Nanobody mutations against ribosomal protein uS9

The target is small ribosomal subunit protein uS9 from Katanobacteria.

Target sequence: MAETTKKKNKGTDIWTSGRRKTAVARIRMQDGKGSVIVNDEPLDEYVPSEADRSIIFAPFKEAGRDENSFDISVKTQGGGKKAQVSAMQLGIARALVELDPDLQKLLRKKGFLTRDPRMKERKKYNLHKARKGHQFSKR

Starting nanobody, numbered sequentially along the chain: EVQLQASGGGLVQAGGSLRLSCAASRSISGFYELGWYRQAPGKQRELVASIKRSGSLEYPDSVKGRFAISRDNAENTVYLQMNSLKPEDTAVYYCNTRSLGARDFWGQGTQVTVSS

The predicted pose of the binder on its target:
């Protein structure tokens, strides 16, 4: 991997969300030292399973990013624990894309951003730009 | 990714003491668990000491009371104080960090040799 400059976007307070079935996870991510809180509980108490925690942070692993450089706060509701784990994973993947937009292609290829295929109506202003070749729907 | 460098090993007589250090390339305060492991020739790597971010400690019976893990978050360093050393403590000692996402990071080992 080519060495990048040290002028990466840092120190932002990023807010995203993720959904799976009826579960919703709202994510706040900022620079920090690895504190992760879910519904006011430490993550390792809310999600005791290491396997589930590895699922939640898989986007960090695949992106080559260190979750211990951030503080993450999650509000989650609905669904069961497995659905909430998936919702958190999506929200985190979206937070990484907000942090570094170049990660979007990688995380989409790995499947972390494809869990919401029914969002075809979400970006109407892209259709408004009147540019050729970039429409979500048929062309 | 975190890089770990263990040091402080050496040759010591039975009954002696050593203090191992593990320097981390970044903050260690957010890792779920920090640990020391050892591997003697022909044996599997085994846990020697660990400390969770909650402060919870774990030691196998073979070293309990003789070894103490500690950390210095300001210096990004993990320590293993080894007292009352025995020849069976002879091994390569490795430090380890485990993230909340269950990723393990390992340092290079440092040799500890305890002569009778």
């Amino acid at each position: 991997m080519a060495e990048t400059t040290k002028k990466k976007n840092k120190g932002t307070d990023i807010w995203t969300s993720g959904r799976r079935k009826t579960a919703v996870a709202r994510i706040r991510m900022q620079d920090g030292k690895g504190s992760v809180i879910v519904n006011d509980e430490p993550l390792d108490e809310y999600v005791p399973s290491e396997a589930d925690r590895s699922i939640i942070f898989a986007p960090f692993k695949e992106a080559g990013r260190d979750e211990n450089s951030f503080d993450i706060s999650v509000k989650t509701q609905g669904g069961g624990k497995k659905a909430q784990v998936s919702a958190m994973q999506l929200g985190i993947a979206r937070a990484l894309v907000e942090l570094d937009p170049d990660l979007q292609k990688l995380l989409r290829k790995k499947g972390f951003l494809t869990r919401d295929p029914r969002m075809k109506e979400r970006k109407k202003y892209n259709l408004h730009k009147a540019r050729k070749g970039h429409q979500f729907s048929k062309r | 990714e975190v890089q770990l460098q263990a040091s402080g090993g050496g040759l010591v007589q039975a009954g002696g003491s050593l203090r191992l250090s593990c320097a981390a390339s970044r903050s260690i305060s957010g890792f779920y668990e920090l640990g020391w492991y050892r591997q003697a020739p022909g044996k599997q790597r085994e846990l020697v000491a660990s400390i969770k971010r909650s402060g919870s400690l774990e030691y196998p019976d073979s070293v309990k009371g003789r070894f103490a893990i500690s950390r210095d978050n300001a210096e990004n360093t993990v320590y293993l104080q080894m007292n009352s050393l025995k020849p069976e403590d002879t091994a390569v000692y490795y430090c380890n960090t485990r993230s909340l996402g269950a990723r393990d990071f390992w340092g290079q080992g440092t040799q500890v040799t305890v002569s009778s």

All structures and binding changes here are computer predictions, not laboratory measurements.

1. What does S27->L/F31->R in the binder's CDR1 do? Result: The pair is predicted to be severely damaging. Beforehand, S27 grazes target K33 and F31 rests against target N68. The mutant cannot be placed reliably, so its contacts are unknown. The starting sequence remains the working design.

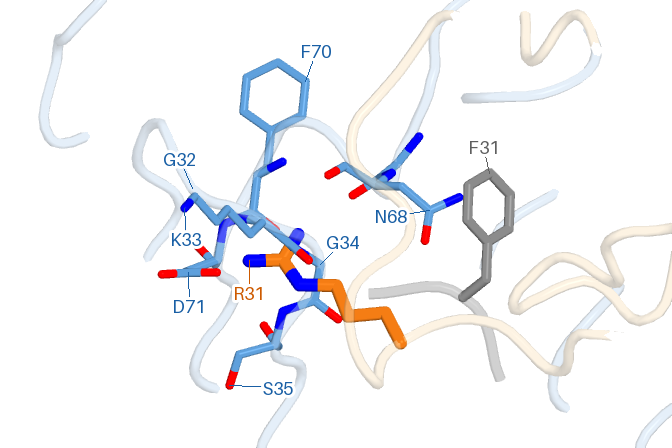
F31->R is overlaid on the earlier pose near target K33 and N68, with the old side chain gray, the new one orange and target residues blue. Dashes in these pictures mark polar contacts in a single prediction; the discussion ignores those that don't recur across predictions.

2. How does I28->L/E33->G/L57->T, spanning CDR1 and CDR2, fare? Result: The prediction is strongly damaging, with no dependable binding arrangement. None of these residues touches the target steadily, so contacts do not explain the loss. A flexible glycine may loosen the binder's own structure.

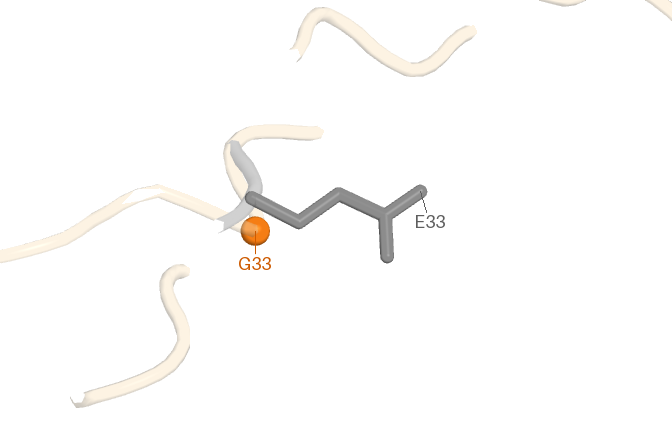
E33->G is overlaid on the earlier pose, with no target residue close enough to draw.

3. What follows from S29->A/E33->K/S99->T in CDR1 and CDR3? Result: This round is predicted to be advantageous and becomes the working design. T99 keeps serine's hydrogen bond to target E67 and adds packing against it, plausibly through its extra methyl group. Binder Y32 also gains contact with target R53. Binder position 29 still only grazes target K33, and binder position 33 still has no steady partner, though its charge reversal may suit this acidic site. No single mutation can be credited.

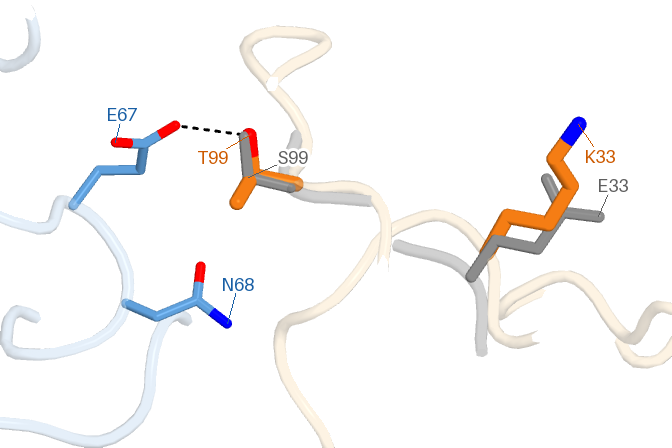
S99->T/E33->K is shown with target E67 and N68.

4. How does the working design respond to F31->E/T99->G in CDR1 and CDR3? Result: The change is predicted to be damaging and is dropped. E31 replaces ring packing on target N68 with a hydrogen bond, while G99, lacking a side chain, loses both the bond and the packing at target E67. The new polar contact apparently cannot make up the difference.

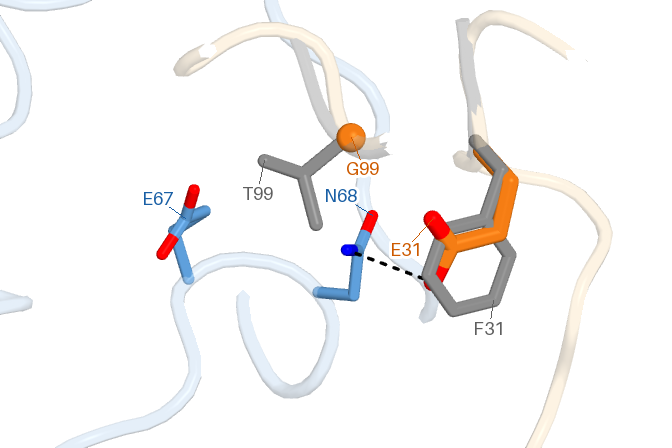
F31->E/T99->G appears beside target E67 and N68.

5. What happens with R26->K/L100->F/R103->G, also in CDR1 and CDR3? Result: Severe damage is predicted, and no convincing complex emerges. In the working design, R26 bonds to target D66 and S69, and L100 nestles against target V36, L43 and D44. R103 lies along target K61, hydrogen-bonds to the target R65 backbone and forms a salt bridge with target E67. Glycine can supply none of those side-chain interactions, and phenylalanine may crowd the leucine site.

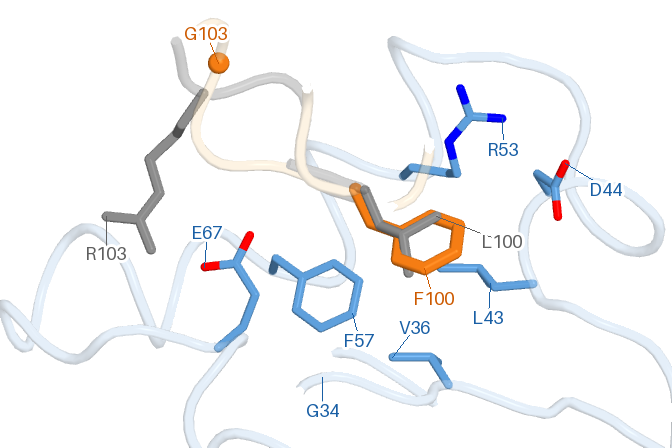
L100->F/R103->G is shown with target V36, L43, D44 and E67.

6. What is the effect of F31->H/R103->V? Result: It is predicted to be highly damaging, leaving the binder's placement uncertain. Histidine offers target N68 a more polar ring, and valine has neither the reach nor the charge to pair with target E67. Losing R103 is a plausible cause, shared with round 5 but not isolated.

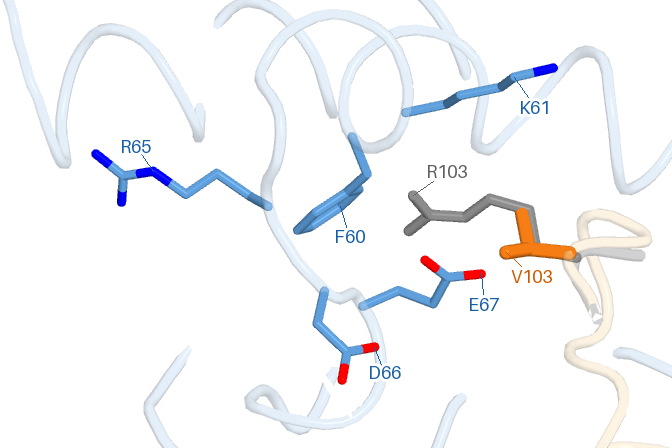
R103->V is overlaid on the earlier pose near target K61, R65 and E67.

7. Where does F31->W/T99->P/G101->T lead? Result: These mutations are predicted to be very damaging, with no trustworthy pose. Binder T99 and the G101 backbone both hydrogen-bond to target E67 beforehand. Rigid proline and branched threonine could distort that stretch of CDR3, while tryptophan adds bulk beside target N68.

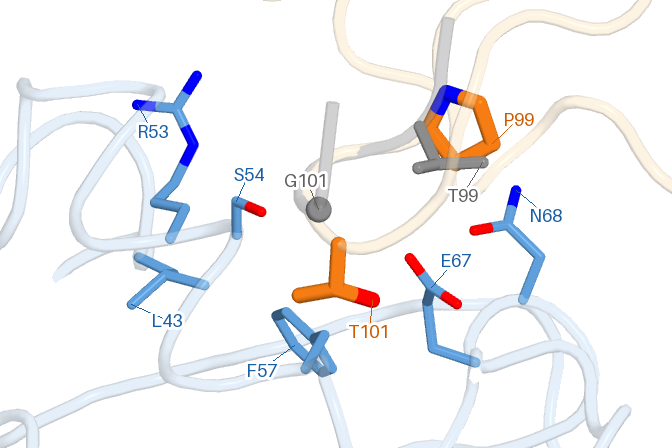
G101->T/T99->P is overlaid on the earlier pose near target R53, F57 and E67.

8. What does R26->L/Y32->R/G101->N do? Result: A strongly damaging effect is predicted, and the new contacts cannot be assigned. Leucine cannot keep the salt bridge to target D66. Arginine replaces a ring lying against target D44 and R53 and might be repelled by the latter, while asparagine may disturb the backbone bond to target E67.

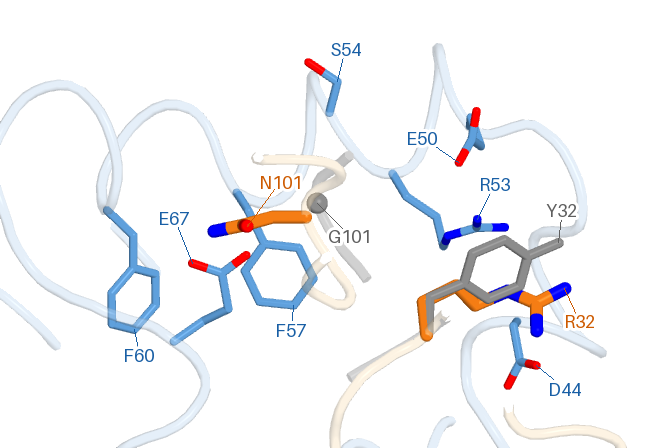
G101->N/Y32->R is overlaid on the earlier pose near target D44, R53 and E67.

9. How does Y32->F/L100->I in CDR1 and CDR3 compare? Result: It is predicted to be damaging and is not kept. Without the hydroxyl, F32 still touches target D44 but loses target R53. I100 retains the backbone hydrogen bond to target R53 and contact with L43 and D44, but trades target V36 for packing on R53 and F57. Either the hydroxyl or leucine's shape may matter.

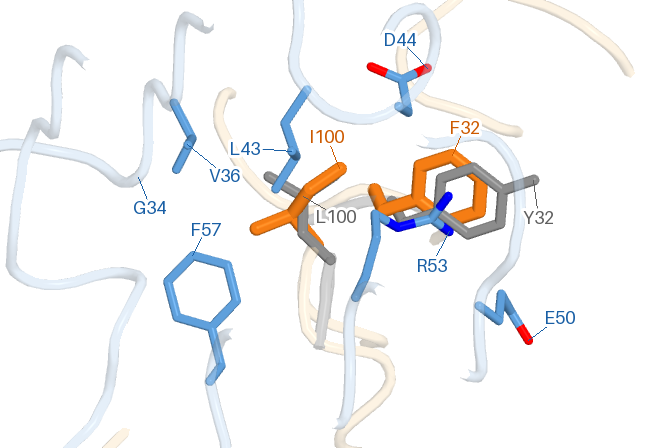
L100->I/Y32->F appears among target V36, L43, D44, R53 and F57.

10. What comes of F31->L/T99->M/R103->S? Result: This round is predicted to be severely damaging, and the binder finds no reliable position. Methionine lacks threonine's hydroxyl and serine lacks arginine's charge, so the hold on target E67 probably suffers. Leucine also removes the flat ring facing target N68.

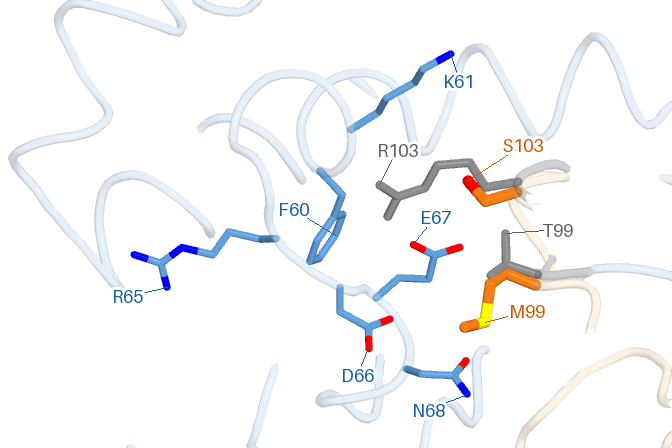
R103->S/T99->M is shown with target K61, R65, E67 and N68.

11. How does T99->E/L100->F/A102->V, entirely within CDR3, fare? Result: The prediction is highly damaging, without a credible docked structure. Glutamate would bring a negative charge beside target E67, inviting repulsion. The other mutations enlarge side chains already fitted against the target, L100 at V36, L43 and D44, and A102 at E50.

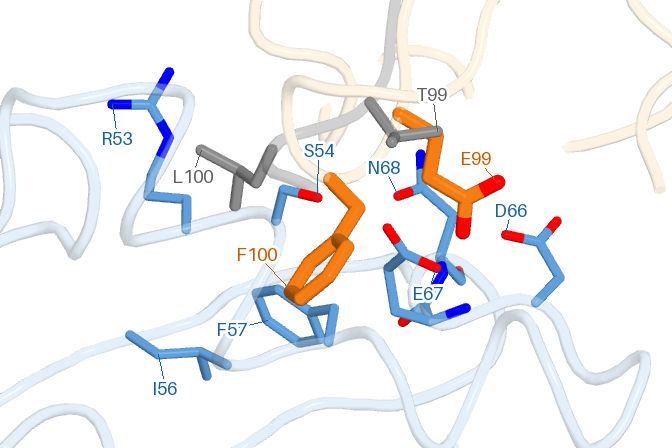
L100->F/T99->E is overlaid on the earlier pose near target R53, F57 and E67.

12. What happens with R26->K/A29->S in CDR1? Result: Predicted to be advantageous, the pair enters the working design. K26 keeps the salt bridge to target D66 but gives up the hydrogen bond to target S69, and the restored S29 still just brushes target K33. Elsewhere, the binder's own R53 in CDR2 gains a salt bridge to target D44. The benefit may therefore come from a small shift in how the binder sits.

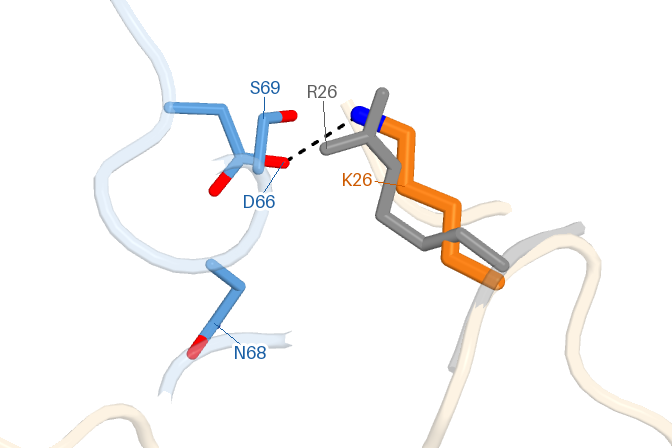
R26->K appears beside target D66, N68 and S69.

13. What is the effect of F31->G/G101->T? Result: It is predicted to be very damaging, and no clear binding mode remains. Position 31 loses the ring that meets target N68. G101 now lies in light contact with target R53, S54, F57 and E67, where there may be little room for a side chain.

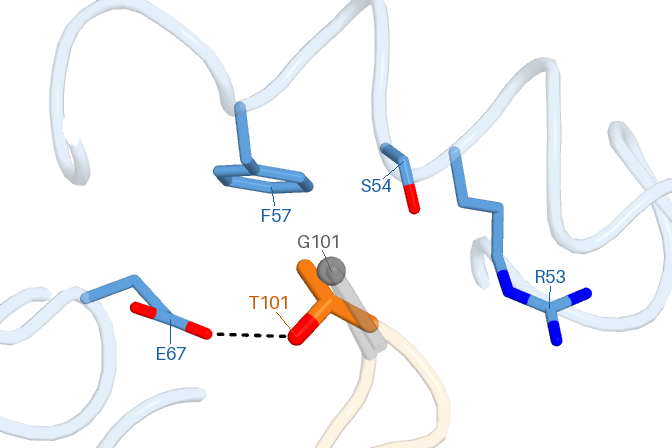
G101->T is shown with target R53, S54, F57 and E67.

14. What follows from T99->R/G101->K in CDR3? Result: Severe damage is predicted, with the pose unresolved. Positive charges might seem suited to target E67, but these long side chains replace a compact hydrogen-bonding residue and a glycine close to the target surface. Crowding may outweigh any attraction.

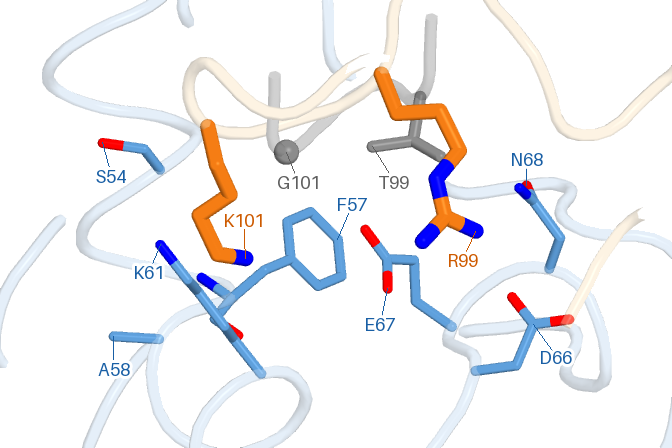
T99->R/G101->K is overlaid on the earlier pose near target S54, F57 and E67.

15. How does the working design take G30->R/F31->I/G101->L? Result: The combination is predicted to be strongly damaging and cannot be placed with confidence. G30 only skims target K33, G34 and N68, so arginine there, like leucine at 101, may not fit. Isoleucine also replaces the ring against target N68. Every replacement of G101 fares poorly, though always alongside other mutations.

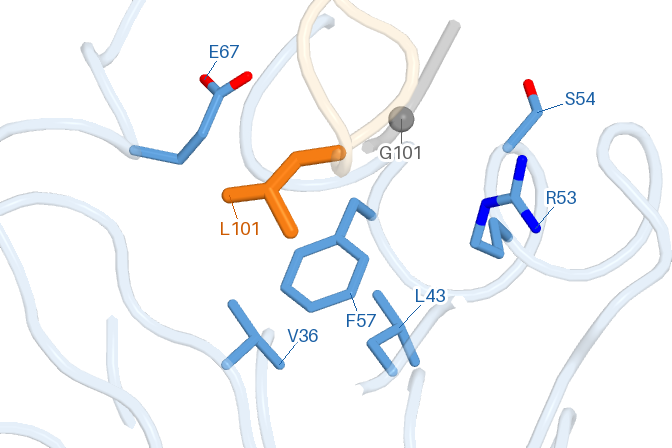
G101->L appears among target R53, S54, F57 and E67.

16. What does R98->K/R103->K in CDR3 do? Result: Although it preserves charge, it is predicted to be highly damaging and yields no reliable complex. R98 forms a salt bridge with target E50, and R103 engages target K61, R65 and E67. At one or both positions, arginine's longer reach and flat hydrogen-bonding group probably matter.

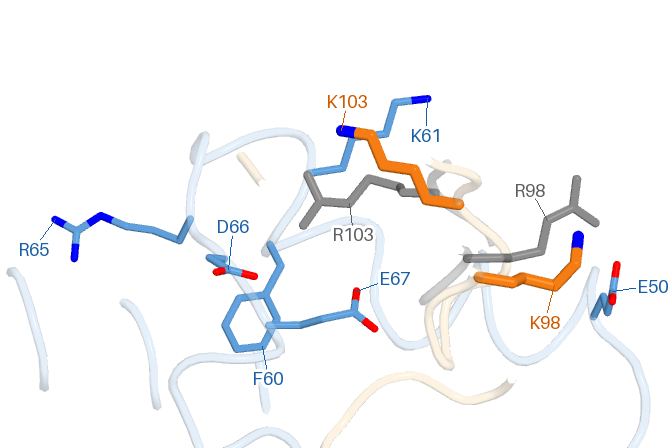
R103->K/R98->K is shown with target E50, K61, R65 and E67.

The best design overall comes from round 12 and carries R26->K/E33->K/S99->T. Together these mutations are predicted to be strongly advantageous over the start, although the modelled interface is only moderately confident.

Final sequence: EVQLQASGGGLVQAGGSLRLSCAASKSISGFYKLGWYRQAPGKQRELVASIKRSGSLEYPDSVKGRFAISRDNAENTVYLQMNSLKPEDTAVYYCNTRTLGARDFWGQGTQVTVSS

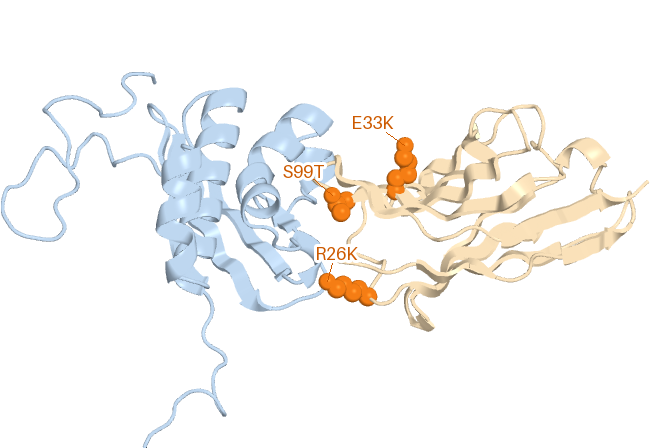
The whole final complex shows the target in pale blue and the binder in pale orange, with side chains that differ from the start as orange spheres.

Against this target, the predictions favor positive side chains placed to meet its acidic residues: binder K26 at target D66, binder R53 at target D44, and binder R98 and R103 at target E50 and E67. Lysine serves at 26, but apparently not at 98 and 103 together. In CDR3 they also favor threonine at 99 to bond and pack with target E67, leucine at 100 against target V36, L43 and D44, and glycine at 101. In CDR1 they favor phenylalanine at 31 against target N68 and tyrosine at 32 against target D44, E50 and R53.

The changes to avoid appear to be shortening R103, adding bulk at 99 to 101, removing the hydroxyl at 99 and replacing either of those aromatic residues. Because every round combines mutations, each single-position preference remains an inference.